Substitutions in a minibinder against a Halobacteriales CBS domain protein

The starting design was a 68-residue minibinder that laid its first and third helices against a largely helical surface of a CBS domain-containing protein from Halobacteriales.

Target sequence: MLVKDVMSTDVITVDRDASLRDAVGELLEYEVGSVVVVSDEGNPVGIVTETDALKAGYRSGEPFRETRVMDLAHRPVITTSPSATVQWVARKMADNDIKKVPVMEDLSLVGIVTLTDIVWRLSDIRAEVGELSSAPEEWELD

Starting binder sequence: SNDDYIINEEDLMKLLAKALEVLERIKNGESGITEKDKKELLEIAEEAGSKEMVELAKFIIKFLEEQQ

The two are predicted to dock like this:
Amino acid sequence: MLVKDVMSTDVITVDRDASLRDAVGELLEYEVGSVVVVSDEGNPVGIVTETDALKAGYRSGEPFRETRVMDLAHRPVITTSPSATVQWVARKMADNDIKKVPVMEDLSLVGIVTLTDIVWRLSDIRAEVGELSSAPEEWELD
Amino acid sequence: SNDDYIINEEDLMKLLAKALEVLERIKNGESGITEKDKKELLEIAEEAGSKEMVELAKFIIKFLEEQQ
Repeated sequence: MLVKDVMSTDVITVDRDASLRDAVGELLEYEVGSVVVVSDEGNPVGIVTETDALKAGYRSGEPFRETRVMDLAHRPVITTSPSATVQWVARKMADNDIKKVPVMEDLSLVGIVTLTDIVWRLSDIRAEVGELSSAPEEWELD
Repeated sequence: SNDDYIINEEDLMKLLAKALEVLERIKNGESGITEKDKKELLEIAEEAGSKEMVELAKFIIKFLEEQQ
């Protein structure tokens, strides 16, 4: 099972020069829990979550437009590729205590893989394996 | 390579299948993760026979606790 089989291609990003207000705007508009901060070259340079935004606003007391996303961004960003195994990514998530990993192909951000996506996509992958076997239920024993 | 087999795909699928059962219950408003669920997740990982699987199971338990 490969990252490309489970990843989301609808990646929400903001530029590294963006304010926290810009990031919160994307979080609210797209109803996502995080955004990927990208460099001018399109490389992931950070991740900002809803929790990061709330903590920053609460602690600073400043308007969101006065805070830069790079002040909050977690670094370094752990990335993967579409051809990586889900096992490899799951290990990286556990080792680094992260739940979201941007997916890069040839220096392009092509997706994001999340622990939630891996868990939910499990049923789809099991169904595809069952279709290929075309076995009666007694042959589906583990 | 031995690194390719530290987390076996079949063992990973068993662990994720149990995690999905718990996540579906949480999403349906039925219950959060229980001590029985945590024990079952750890048993799946222990049967796989690697420390990496046990560490992954603990990480998944923490993830599921955050979903409730």

Along binder helix 1, Leu12, Leu16, Leu20 and Leu23 covered a mostly hydrophobic stretch that included target Val86, Ile118, Val119, Trp120 and Leu122. From helix 3, Leu56 rested on target Ala90, Phe59 and Phe63 gathered around target Leu115, and Lys62 and Glu66 formed salt bridges with target Asp97 and Lys99, respectively.

All structures and effects on binding were computed, not measured. Each design was made from the baseline, the best sequence up to that point, and compared with it.

Carrying F59Y, the binder was predicted to bind less well than the starting baseline. Phe59 had been nestled among target Met93, Ala94, Asp97 and Leu115, whereas the tyrosine version could not be placed reliably. Burying a hydroxyl there may be costly, but no dependable structure was available to support that idea.

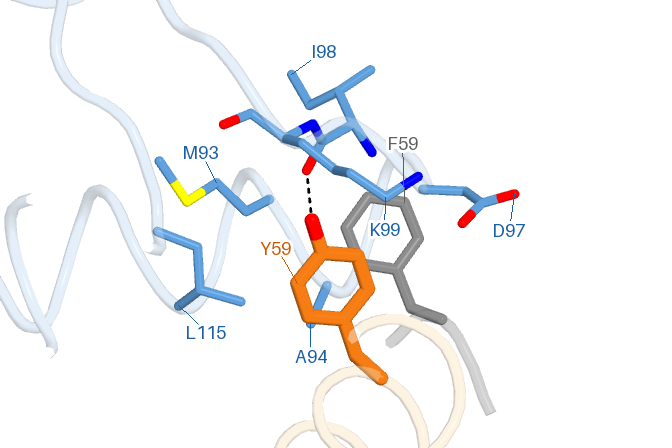
F59Y, with the old side chain in gray, the new one in orange, and target residues including Met93, Ala94, Asp97 and Leu115 in blue. These views use one predicted model apiece and draw its polar contacts as dashes; the text follows the consensus of the predictions, so the two can differ.

D3P+L20S appeared to improve predicted binding greatly, and the pair entered the baseline. Binder position 3, in a loop, had no lasting contact with the target as either residue. On helix 1, Leu20 had pressed against target Val119, Trp120 and Ser123, while the smaller serine lay against Ser123. Relief of crowding is a plausible explanation, although neither substitution was tested alone.

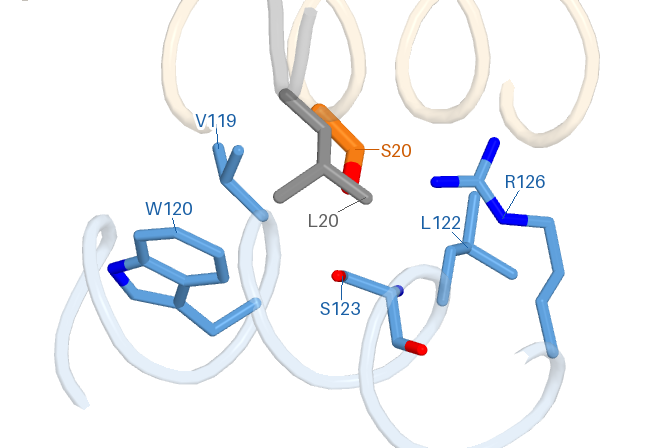
L20S beside target Val119, Trp120 and Ser123.

What F59M produced was weaker predicted binding, so Phe59 stayed. The methionine reached target Lys99 and Leu115 but gave up the ring's contacts with Met93, Ala94 and Asp97. Binder Phe63 gained a contact with target Val119, while binder Lys62 lost its salt bridge to Asp97. A slender, flexible chain probably filled this site less well than the ring.

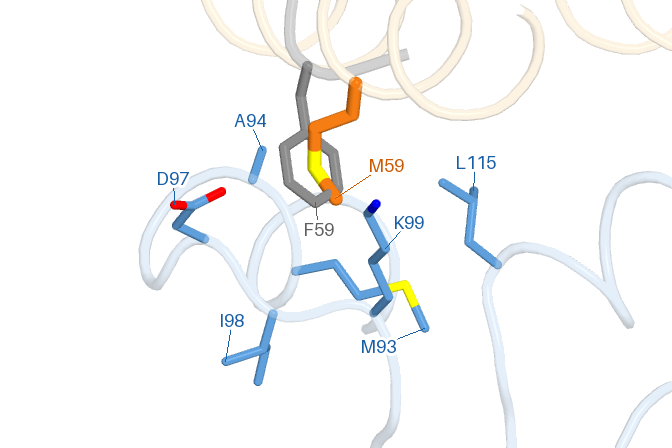
F59M among target Met93, Ala94, Asp97, Lys99 and Leu115.

With E52A+E55K+F63Y, the binder improved on the baseline in modelled binding, and all three helix 3 substitutions were carried forward. Position 52 touched target Arg91 both before and after. Glu55 had lacked a stable partner, but Lys55 formed a salt bridge with target Asp95, putting a complementary charge beside that acid. Tyr63 kept the phenylalanine's contacts with target Lys99, Leu115 and Thr116 and added a hydrogen bond to Thr116. The backbone of binder Tyr5 also gained a hydrogen bond to target Arg91. This design alone could not apportion the credit.

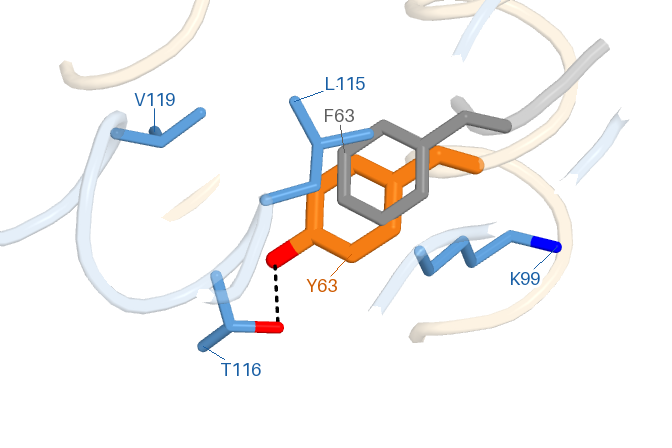
F63Y next to target Lys99, Leu115 and Thr116.

E21V appeared to have no real effect on computed binding and was not kept. Both glutamate and valine at this helix 1 position only grazed target Arg126, suggesting that the charge had contributed little. A new contact between binder Ser20 and target Leu122 brought no evident benefit.

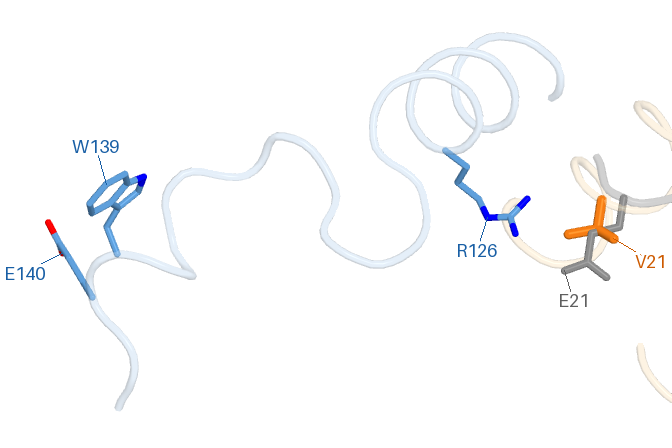
E21V with target Arg126, Trp139 and Glu140.

The reversal Y63F left predicted binding essentially unaltered, and the baseline retained Tyr63. Phenylalanine lost the hydrogen bond to target Thr116 but still lay against Lys99, Leu115 and Thr116. The hydroxyl therefore seemed dispensable, and the earlier gain more likely came from E52A, E55K or both.

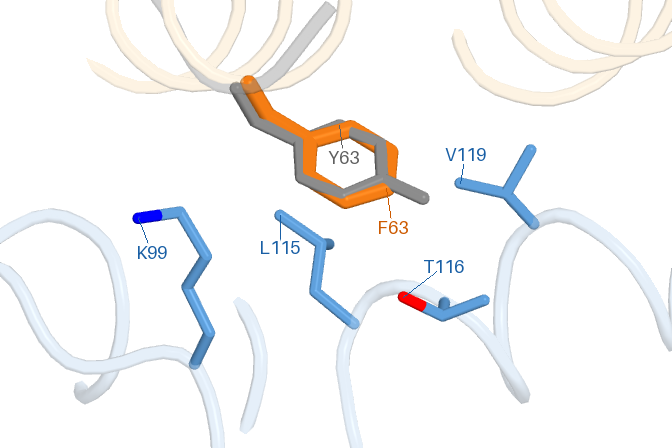
Y63F beside target Lys99, Leu115 and Thr116.

Carrying Y5K+E9D+F59M, the binder was severely impaired in predicted binding, and the baseline stood. In the binder's loop, Lys5 lacked the backbone hydrogen bond that Tyr5 had made to target Arg91. The shorter Asp9 still touched target Gln87 but no longer bonded to the backbone of Met1, and Met59 kept only target Leu115 from the ring's partners. The whole binder shifted, gaining contacts with target Ala90, Leu115 and Val119 while losing others, including that of binder Ile7 with Gln87. F59M had been unfavorable alone, but the other substitutions may have added to the damage.

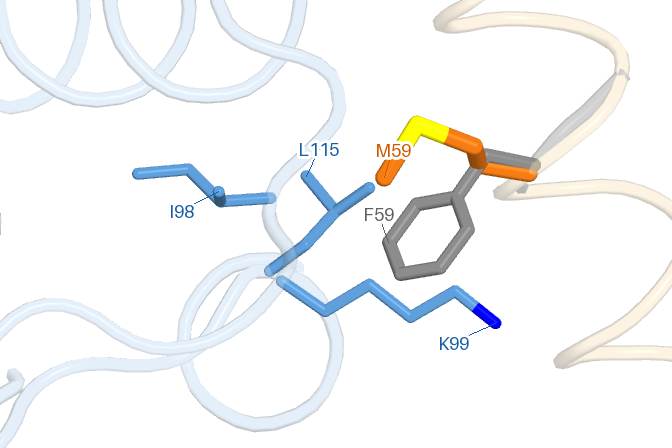
F59M near target Ile98, Lys99 and Leu115, with the old binder laid onto the new pose.

A17F appeared to impair modelled binding and was set aside. Alanine and phenylalanine at this helix 1 position both made only glancing contact with target Leu122 and Arg126. The larger side chain thus added no firm packing, though the contacts did not explain the decline.

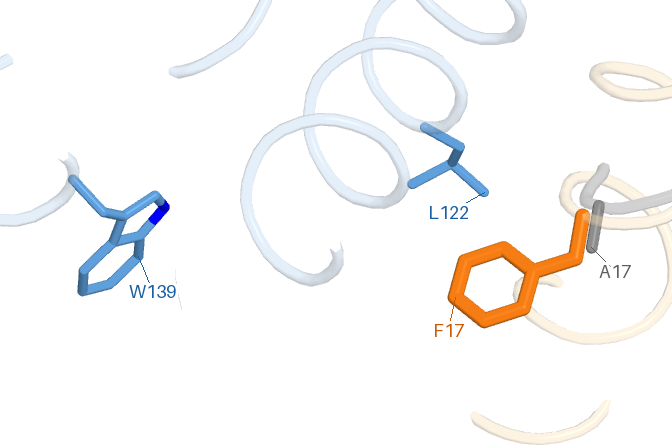
A17F with target Leu122 and Trp139.

What K14I produced was much the same predicted binding, so Lys14 remained. Neither side chain at this helix 1 position engaged the target consistently, which probably explains why exchanging a charge for a hydrophobic group mattered little.

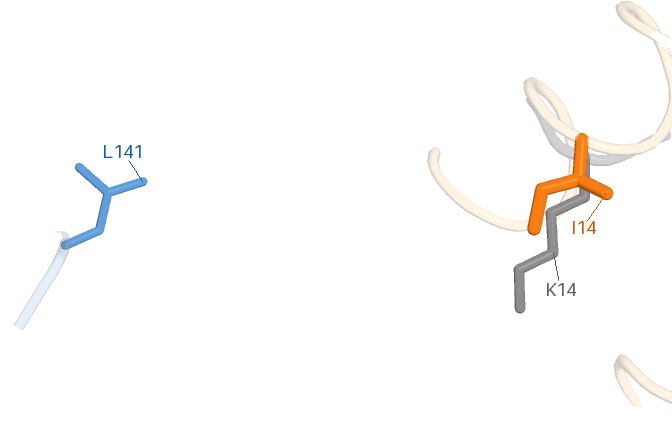
K14I shown with target Leu141.

With L16I, the binder fell below the baseline in computed binding, and the substitution was dropped. Leu16, midway along helix 1, had rested on target Ile118 and Leu122, and isoleucine touched Val119 as well. The added contact did not account for the loss. Isoleucine branches close to the backbone, which may have suited the helix or the local fit less well.

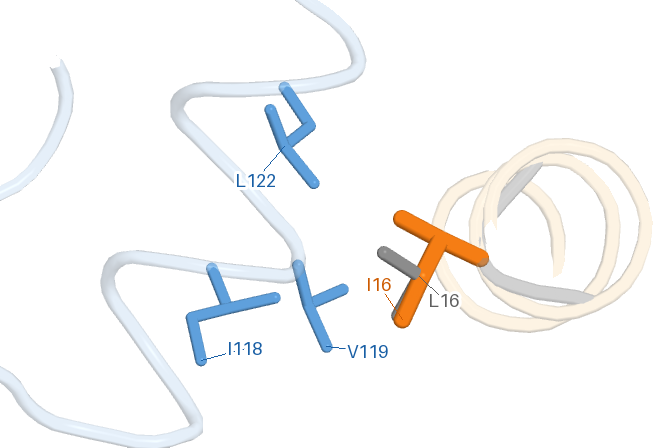
L16I against target Ile118, Val119 and Leu122, with the old binder laid onto the new pose.

E21F+E47H appeared to weaken predicted binding and was not adopted. Binder Glu21 had brushed target Arg126, whereas Phe21 found no stable partner, and position 47 on helix 2 had none in either form. These small differences offered no clear cause, and the effect could not be assigned to one substitution.

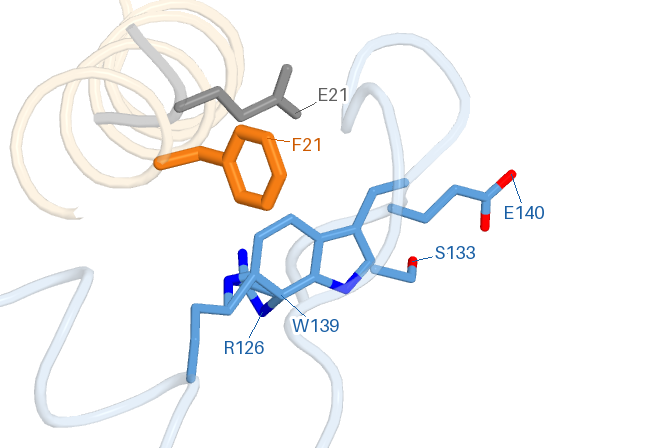
E21F with target Arg126, Ser133, Trp139 and Glu140.

What L16M produced was tighter predicted binding, and it joined the baseline. Methionine kept the leucine's contacts with target Ile118 and Leu122 and added Val119. Nearby, binder Leu12 reached target Leu122, binder Met13 reached Arg126 and binder Ser20 reached Trp120, although binder Leu23 lost Val119. Since isoleucine at position 16 had touched the same target residues and fared worse, the benefit probably lay in shape, with a flexible, unbranched chain letting helix 1 settle more comfortably.

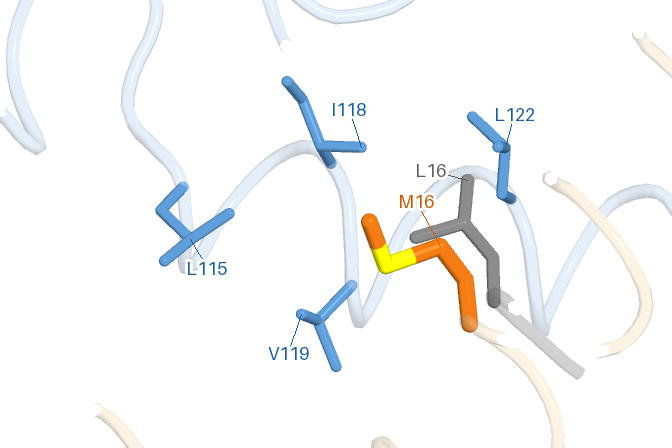
L16M among target Leu115, Ile118, Val119 and Leu122.

Carrying S20L+F59W, the binder was predicted to bind far more weakly than the baseline, and neither substitution was kept. In the baseline, Ser20 lay against target Val119 and Trp120 and hydrogen-bonded to Ser123, while Phe59 occupied the site around target Met93 and Leu115. No trustworthy arrangement emerged for the variant. Larger side chains on both binding helices may have prevented a close approach, but their separate effects were unknown.

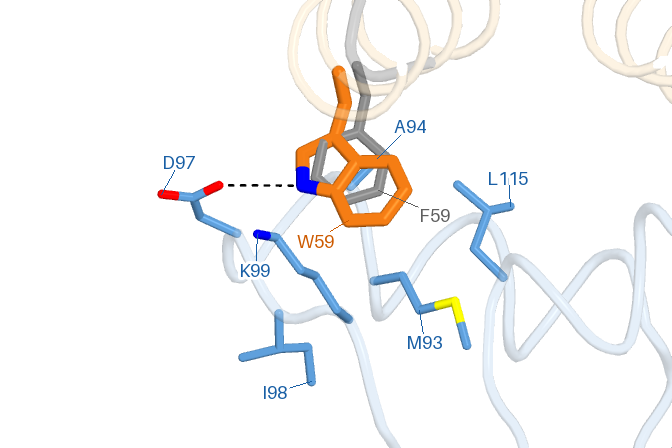
F59W with target Met93, Ala94, Asp97 and Leu115.

E24S+F59L+Y63H appeared to leave computed binding about where it was, and the baseline did not change. Ser24 touched target Trp120 as glutamate had. Leu59 kept target Met93, Asp97 and Leu115 and exchanged Ala94 for Lys99. His63 no longer nestled against target Thr116 but preserved the hydrogen bond to it, along with contacts to Lys99 and Leu115. Elsewhere, new packing against target Ala90 and Arg126 accompanied the loss of binder Glu9's hydrogen bond and binder Met13's contact with Leu122. In this combination at least, position 59 did not need to be aromatic.

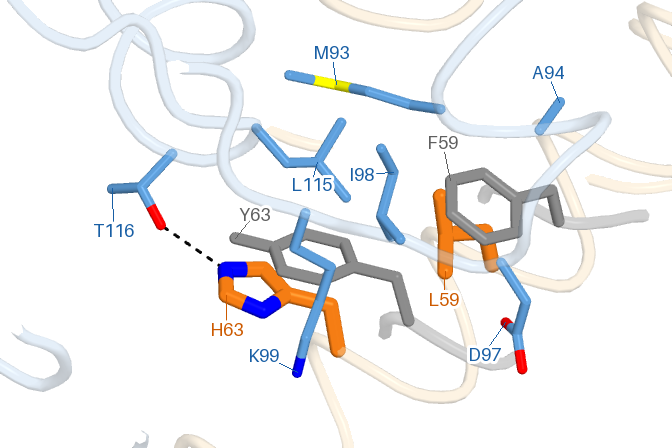
F59L+Y63H among target Met93, Asp97, Lys99, Leu115 and Thr116.

The result of A17Y was essentially unaltered predicted binding, so Ala17 stayed. Alanine had scarcely reached target Ser123 and Arg126, and tyrosine lay against both, but binder Met13 lost its contact with target Leu122. Gain and loss may have cancelled. This polar edge might suit tyrosine better than phenylalanine, although the two were tested on different baselines.

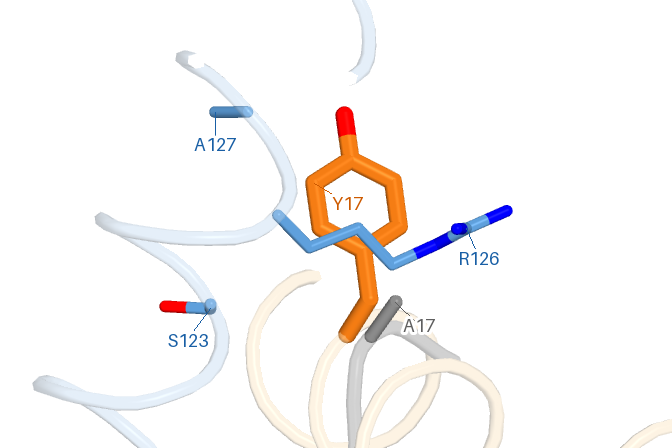
A17Y beside target Ser123, Arg126 and Ala127.

With L56Y, the binder was greatly impaired in modelled binding relative to the baseline, and Leu56 was retained. The leucine, on helix 3, had sat against target Ala90. Tyrosine extended to Ala94 too, while binder Met13 lost contact with target Leu122. These small alanines probably let the helices approach closely, leaving too little room for a large ring with a polar tip.

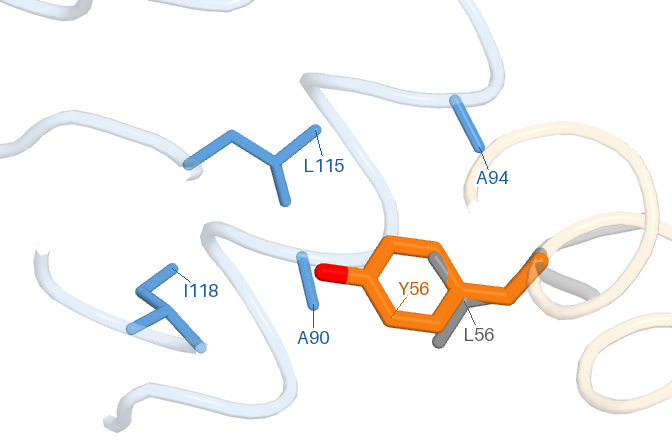
L56Y with target Ala90, Ala94, Leu115 and Ile118.

I7E+M13D appeared to impair predicted binding severely and was rejected. Ile7, in the binder's loop, had leaned on target Gln87 and Arg91, but glutamate held neither. Met13 on helix 1 had covered target Leu122 and Arg126, while aspartate merely skimmed Leu122. Binder Tyr5, Leu12 and Ile60 also lost interactions with target Arg91, Val86 and Leu115, respectively. Neither acid formed a salt bridge despite the nearby arginines, suggesting that nonpolar packing mattered at one or both positions.

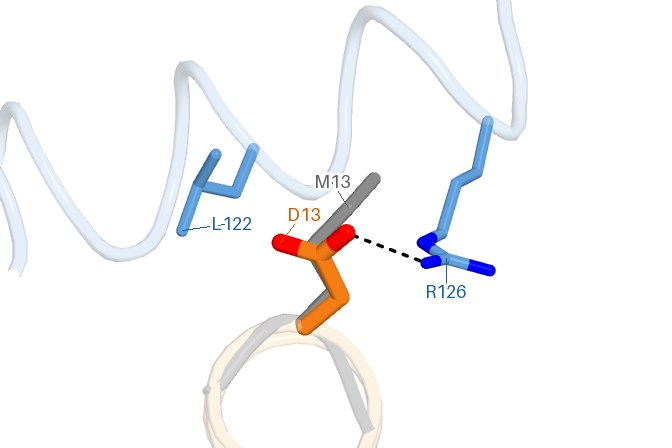
M13D near target Leu122 and Arg126, with the old binder laid onto the new pose.

The best design overall was the baseline established by L16M, which carried D3P+L16M+L20S+E52A+E55K+F63Y. It was predicted to bind far better than the start, and its interface was modelled with confidence.

Final binder sequence: SNPDYIINEEDLMKLMAKASEVLERIKNGESGITEKDKKELLEIAEEAGSKAMVKLAKFIIKYLEEQQ

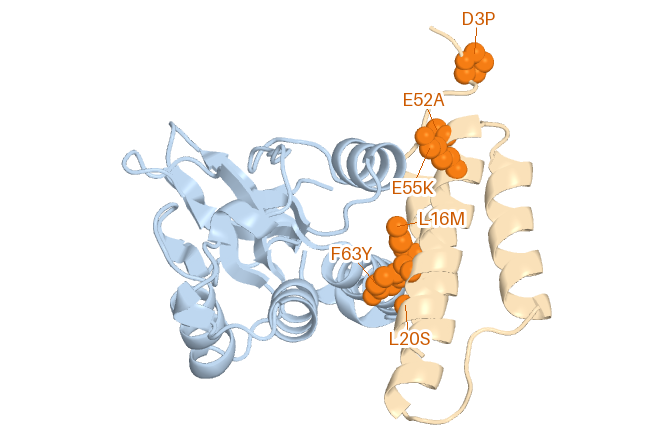
The whole final complex, with the target in pale blue, the binder in pale orange and the side chains that differ from the start as orange spheres.

For this target, the predictions favored closely fitted hydrophobic side chains on two helices. On binder helix 1, Leu12, Met13 and Met16 gathered around target Leu122, with methionine preferred to leucine, and leucine to isoleucine, at position 16. The better designs had a small serine at position 20, facing target Val119, Trp120 and Ser123, although its contribution was never isolated. In the binder's loop, Tyr5 and Ile7 held target Arg91.

On binder helix 3, the predictions favored leucine at 56 and phenylalanine at 59, where leucine was tolerated in one combination. Position 63 accepted a ring with or without a hydrogen bond to target Thr116. Around this core, binder Lys55, Lys62 and Glu66 matched the charges of target Asp95, Asp97 and Lys99. The predictions argued against tyrosine at binder position 56, tyrosine or methionine at 59, phenylalanine at 17, enlarging 20 and 59 together, and placing acids at both 7 and 13. Substitutions at the peripheral positions 14, 17 and 21 brought no predicted gain, even when they added contacts.